A site built largely from loops poses an awkward chemical problem: charged side chains, aromatic rings and exposed backbone lie side by side, and a binder must make up for the water it displaces from each. Here the site belongs to a zinc-binding domain-containing protein, and its partner is a 78-residue minibinder. Every structure and binding verdict below comes from computation, not experiment.

Target sequence: MQNSPKIDRTKWHKPTYLGHYDENASHYEGIRCYCKKCGLSFVFSAESQKNAFEVEHRYPGWLPTLCPMCSEQWERLKQDVIRFENLWESNHSQFASDQAFLKNWLASLQEAQKYGKKDFGSRICMLVKAIAHIQSSI

Starting binder: SFDDLSEQEMEELFYEIVDRMFAKGMSEEEIERLLAEEAKKSEGGYTLPFPSKRRNKPVYFQLGDKTMEELYEKFMEQ

Predicted complex (target, then binder):
Amino acid sequence: MQNSPKIDRTKWHKPTYLGHYDENASHYEGIRCYCKKCGLSFVFSAESQKNAFEVEHRYPGWLPTLCPMCSEQWERLKQDVIRFENLWESNHSQFASDQAFLKNWLASLQEAQKYGKKDFGSRICMLVKAIAHIQSSI
Amino acid sequence: SFDDLSEQEMEELFYEIVDRMFAKGMSEEEIERLLAEEAKKSEGGYTLPFPSKRRNKPVYFQLGDKTMEELYEKFMEQ
């Protein structure tokens, strides 16, 4: 018996020209997705879709880019990256010569880059150069 | 400016702009070409999934804050 969650379009954020369901669809059905980090397939479940589109009001064509496990890791790593940015902005001169700080920040960005959610290339390049400069000056 | 927006806020903004492109009569192929060209000149930014009519294979674009501000001005403020 199929008791998939029913679509309530009155709760969708707004009408859209591009979405997963035409006007004849009455229920959500799982959508196969592929995680940009680990490459494995996962299912964007009908229950998760109902929450995403009717409660969180995401665009009706939205899809997750990370599986649940990688998504949790990304959120934690994102907080670490934000912490590094805040420290850097709070005391530029102190941290610009702090090799340990720069290396830890670089490691976090290199890991974060693997999730394919945000491009950190410019900051990675800056950190690589800054670390190399310190090392050549010692 | 757009540099303080969360990942979810940026995704919502992206979809609003795309929806306006369709409303102005652009085809999916025209929108994809435009977004691809904008992504080439963009630095940083979130990976933004463009929902296609094909299931399981969204097209992804890297669009930074400045690029998103320019697209917003072009399509949403006119």

Each trial makes replacements in the binder and is compared with the parent sequence, the best design up to that point.

Would you expect E11→R/Y46→H to help this binder engage the target?

Prediction: No, it should hinder engagement severely. In the parent sequence, E11 on the first helix forms a salt bridge with target R58 and a hydrogen bond to target W62, while Y46 on the first strand rests against target K118. The variant cannot be placed reliably. Setting arginine against arginine is a plausible cause, though either replacement could be responsible.

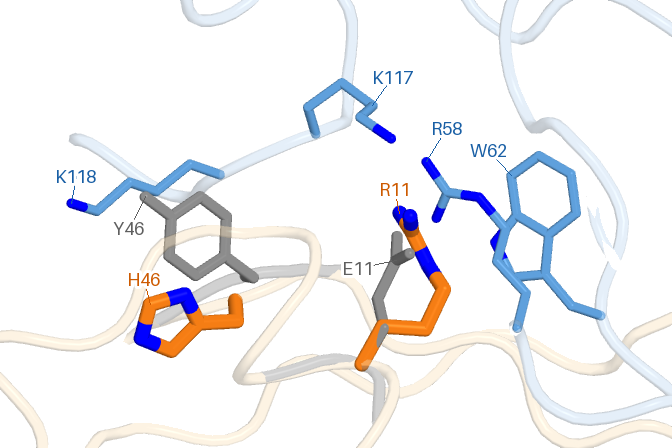
E11→R/Y46→H laid onto the parent pose near target R58, W62, K117 and K118, with old side chains gray, new ones orange and target residues blue. The close-ups each come from a single predicted structure, whose polar contacts are dashed; the text follows the consensus of the predictions, so the two can differ.

Does A23→S sacrifice binding strength?

Prediction: No, strength is roughly preserved. On the first helix, alanine only grazes target Y17, whereas serine rests against it. Binder D19 meanwhile loses its packing with target Y59, and the parent sequence stays.

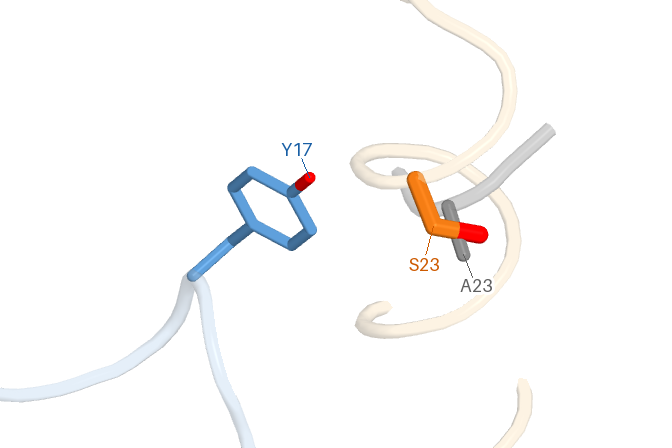
A23→S beside target Y17.

Is binding gained or reduced with T47→F?

Prediction: Gained, by a wide margin. Threonine on the first strand hydrogen-bonds to the backbone of target G116 and K117. Phenylalanine pairs its backbone with target G116 and packs against that residue and target K36, T65 and Y115. The ring probably covers nonpolar surface that threonine cannot reach. T47→F enters the parent sequence.

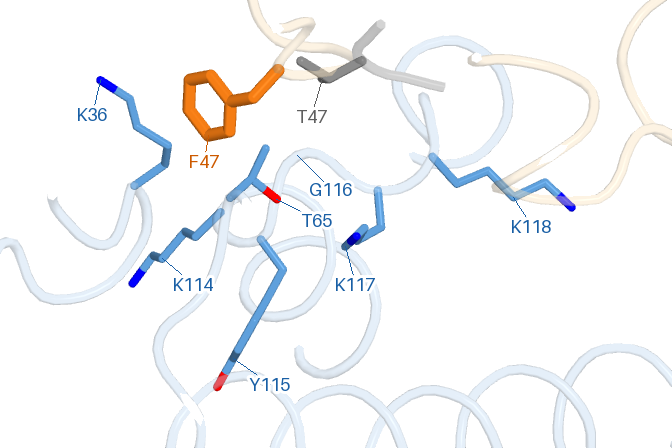
T47→F among target K36, T65, Y115, G116 and K117.

Should E7→R/E43→L help the binder engage the target?

Prediction: No, it should hinder engagement greatly. E7 on the first helix hydrogen-bonds to target W74 and forms a salt bridge with target K78; loop residue E43 merely brushes target Q113. No dependable pose emerges for the variant. Charge reversal beside the target's lysines is the likelier explanation, but the replacements are not tested separately.

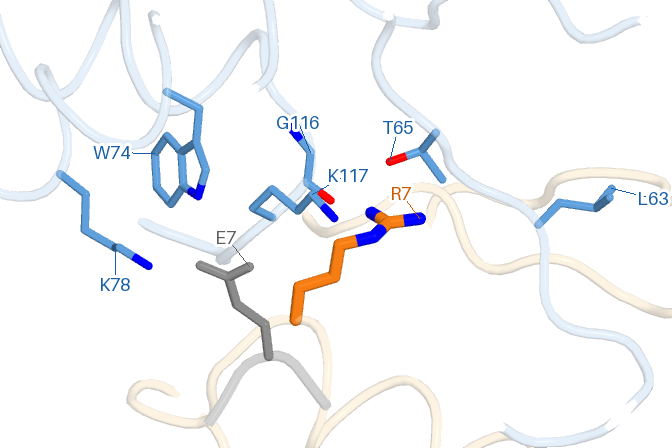
E7→R laid onto the parent pose near target W74, K78 and K117.

Does D19→E/F50→Y cost binding strength?

Prediction: No, strength is about the same. The longer acid on the first helix adds hydrogen bonds to target T16, Y59 and the L18 backbone. Tyrosine at loop position 50 leans on target L18 as phenylalanine does, while binder F22 loses that contact. The added bonds bring no net benefit, and neither replacement is kept.

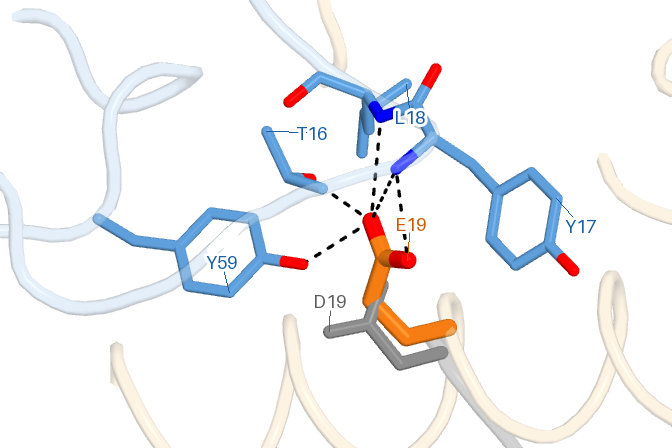
D19→E with target T16, Y17, L18 and Y59.

Is binding gained or reduced with G45→S?

Prediction: Sharply reduced. This loop glycine, just before the first strand, skims target Q113, G116 and D119. Serine packs against and hydrogen-bonds to target Q113, but binder F47 loses touch with target Y115. Glycine may permit a backbone shape that seats the strand better.

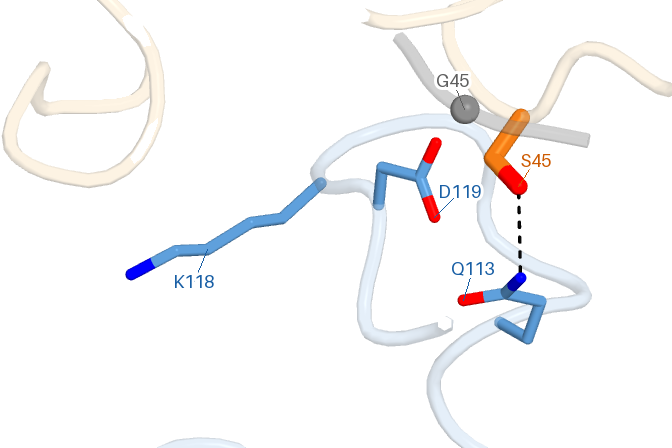
G45→S near target Q113, K118 and D119.

Would you expect E7→Y/Y46→D to improve engagement?

Prediction: No, it should hinder engagement. Y7 lies against target K117 and K118, giving up glutamate's bonds to target W74 and K78. D46 gains a salt bridge with target K118 but lacks tyrosine's packing on target K117 and D119. Binder F47 also leaves target K36 and T65. The new charge pair apparently cannot offset these combined losses.

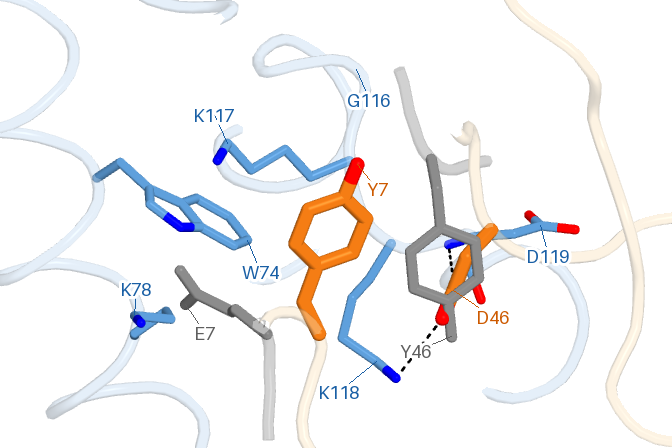
E7→Y/Y46→D with target W74, K78, K117, K118 and D119.

Does K53→N/G64→N sacrifice binding strength?

Prediction: No, strength improves. Both loop positions remain at the margins: 53 grazes target G19, and now H20 too, while 64 grazes target D119. Elsewhere, binder P49 gains a backbone hydrogen bond to target Y59 and packing on target W62, and binder Y15 meets target K14, although binder D19 and F22 lose contacts. The benefit may therefore be indirect. Both asparagines join F47 in the parent sequence.

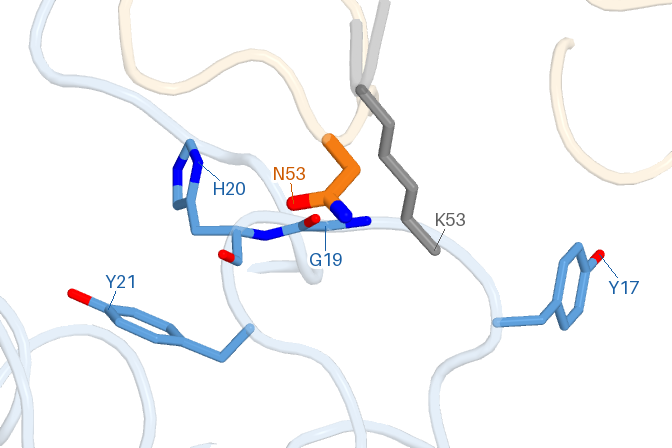
K53→N near target Y17, G19, H20 and Y21.

Is binding gained or reduced with A23→Q/D65→N?

Prediction: Neither; it is essentially unchanged. Q23 just reaches target T16, where alanine has no steady partner. On the third helix, N65 retains aspartate's packing and backbone hydrogen bond with target D119 while removing a close pairing of like charges. That relief yields no overall gain in this combination, so the parent sequence stands.

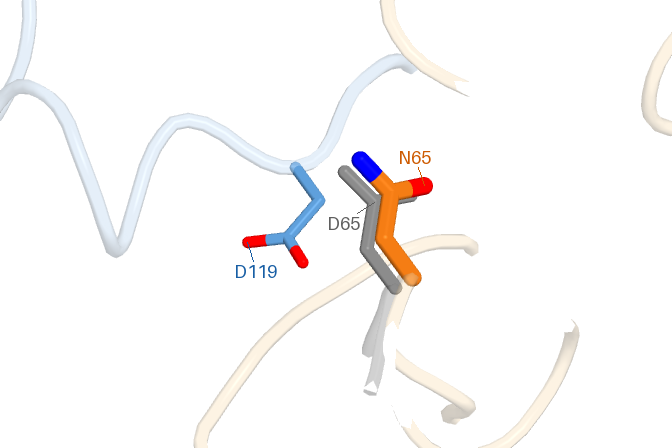
D65→N beside target D119.

Would you expect N53→K to help the binder engage?

Prediction: No, it should hinder engagement badly. Restoring lysine adds a hydrogen bond to the backbone of target G19, but the pose shifts and binder P49 loses its bond to target Y59. Asparagine seems to matter for how the binder sits, despite its faint direct contact.

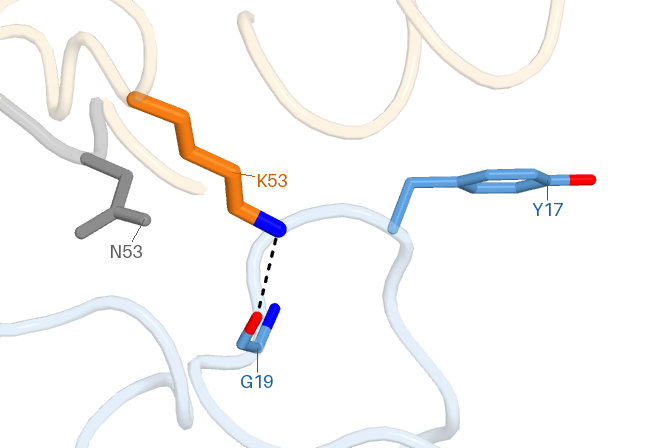
N53→K near target Y17 and G19, with the old binder laid onto the new pose.

Does R55→Y give up binding strength?

Prediction: Yes, strength is sacrificed. This loop arginine forms a salt bridge with target E29, hydrogen-bonds to the backbone of target H20, and packs on target H20, Y21 and I31. Tyrosine makes no lasting contact, probably because it lacks arginine's charge and flexible reach.

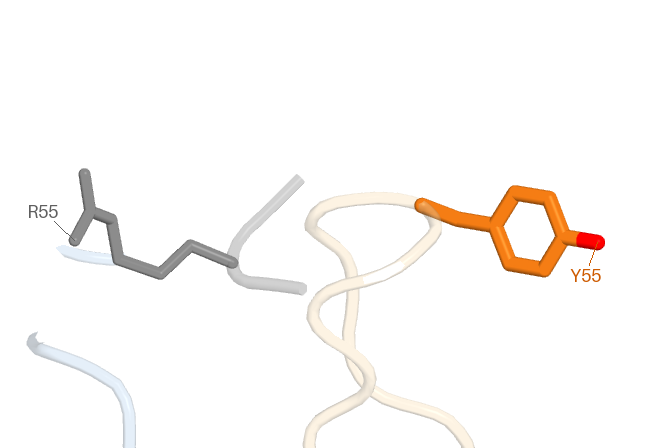
R55→Y with the old binder laid onto the new pose and no target residue close enough to draw.

Is binding gained or reduced with N53→A?

Prediction: Greatly reduced. Alanine loses the light touch on target G19 and H20, the pose shifts, and binder E11 trades its salt bridge with target R58 for one with target K117. Since lysine also fares poorly, asparagine's particular shape or polarity may organize this loop.

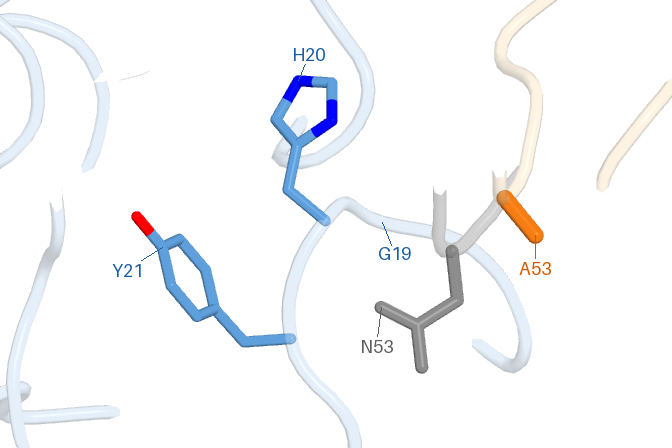
N53→A near target G19, H20 and Y21.

Should D65→L help engagement?

Prediction: No, it should hinder engagement considerably. Leucine keeps the packing and backbone bond with target D119 and removes the like charge, so local contacts do not explain the drop. Farther away, binder P49 loses its contacts with target Y59 and W62. A small polar side chain may suit position 65 better.

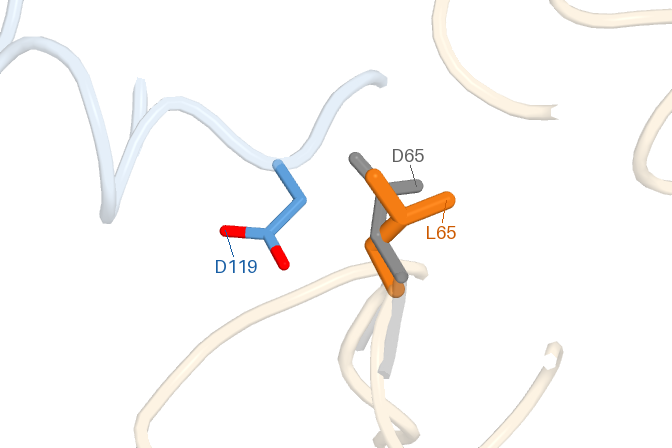
D65→L beside target D119.

Does Q62→E/D65→N sacrifice binding strength?

Prediction: Yes, some strength is lost. On the second strand, glutamate forms a salt bridge with target K36, where glutamine has no regular partner; N65 again holds target D119. Binder Q8 and P49 lose their hydrogen bonds to target E56 and Y59. The earlier neutral trial containing N65 casts suspicion on E62, without isolating it.

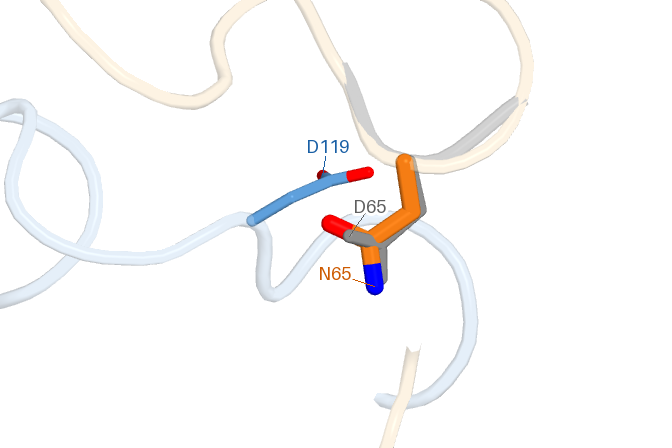
D65→N next to target D119.

Is binding gained or reduced with R55→F?

Prediction: Reduced. Like tyrosine, phenylalanine finds no stable contact, forfeiting arginine's hold on target H20, Y21, E29 and I31. An aromatic ring, with or without a hydroxyl, seems a poor substitute for the long cation.

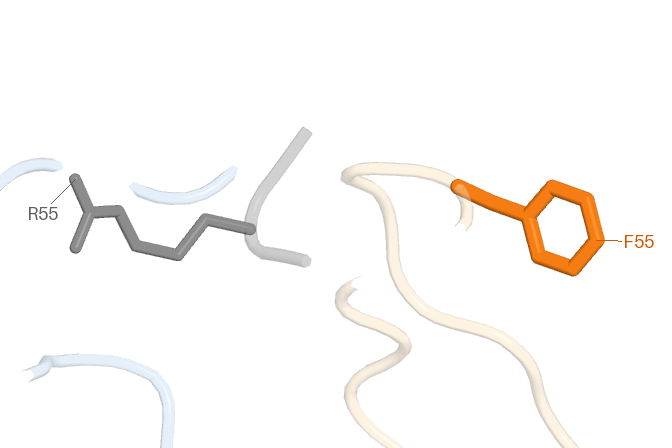
R55→F with the old binder laid onto the new pose and no target residue within drawing range.

Would you expect F47→L to help this binder engage the target?

Prediction: No, it should hinder engagement a great deal. Leucine still touches target K36 and G116 but misses T65, and its backbone pairs with target K117 instead of G116. Hydrophobicity alone appears insufficient; the ring's breadth probably matters.

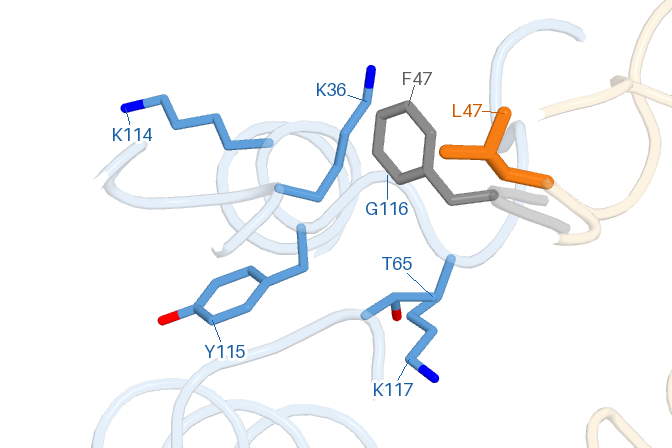
F47→L among target K36, T65, G116 and K117.

Does N64→G cost binding strength?

Prediction: Yes, strength declines. Either residue only brushes target D119, yet with glycine restored, binder P49 loses its contacts with target Y59 and W62. Asparagine thus contributes to the modelled binding, perhaps by restraining the loop, though its own contacts do not show how.

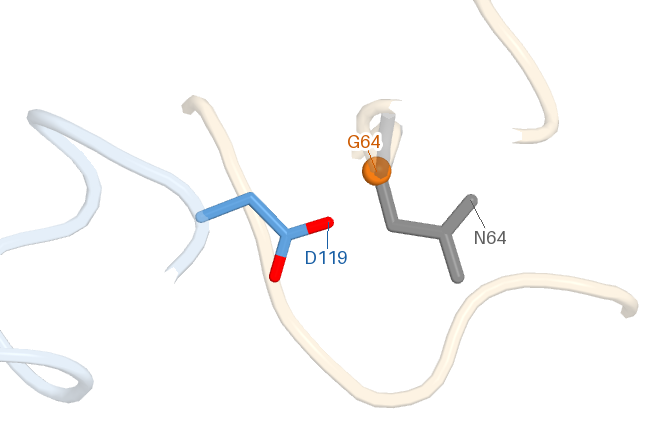
N64→G near target D119.

Is binding gained or reduced with F47→I/D65→P?

Prediction: Heavily reduced. Isoleucine retains target K36 and the backbone pairing with target G116 but, like leucine, misses target T65. Proline, which has no backbone NH, still packs on target D119 but loses the hydrogen bond. Either change could account for the decline.

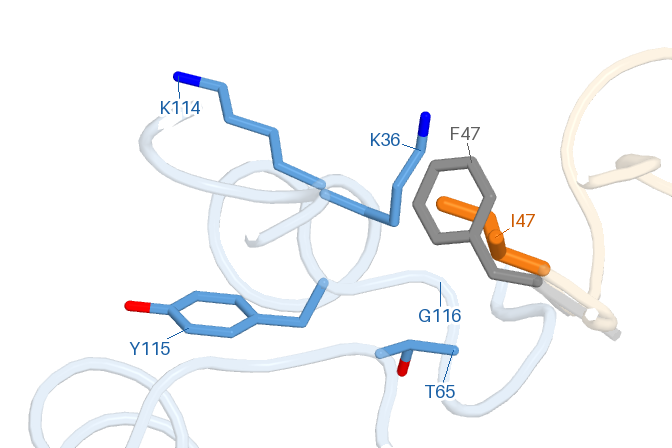
F47→I among target K36, T65, Y115 and G116.

The best design overall carries T47→F/K53→N/G64→N. It is predicted to bind far better than the starting binder, with a confidently modelled interface.

Final binder: SFDDLSEQEMEELFYEIVDRMFAKGMSEEEIERLLAEEAKKSEGGYFLPFPSNRRNKPVYFQLNDKTMEELYEKFMEQ

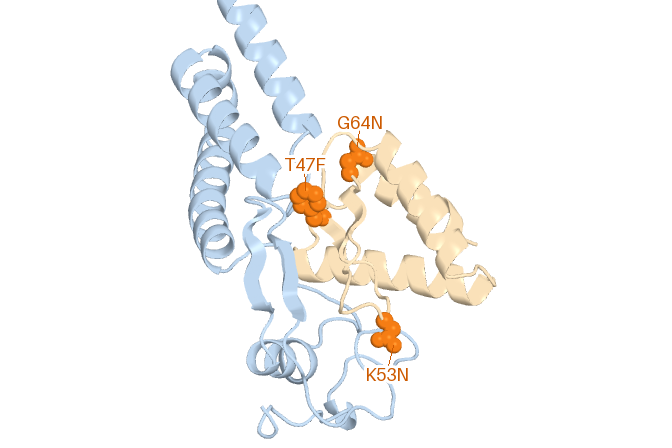
The final complex, with the target pale blue, the binder pale orange and side chains that differ from the start as orange spheres.

For this target, the predictions favor a broad aromatic ring at binder position 47, spanning target K36, T65 and G116, and arginine at 55, reaching target E29 and H20. They favor asparagine at 53 and 64, although both hardly touch the target, glycine at 45, and a small polar residue at 65. They also support keeping the binder's E7 and E11 opposite target K78 and R58, and Y46 along target K117 to D119, though that evidence comes only from paired replacements. Binder Y15, F22, P49, P51, P58 and Y60 supply further packing but are never varied, while positions 19, 23 and 50 appear tolerant of the changes tried.

The predictions disfavor aliphatic side chains at 47, aromatics at 55, lysine or alanine at 53, leucine at 65 and, less certainly, positive charge at 7 or 11. They also caution against trusting a new hydrogen bond or salt bridge when it comes with lost contacts elsewhere.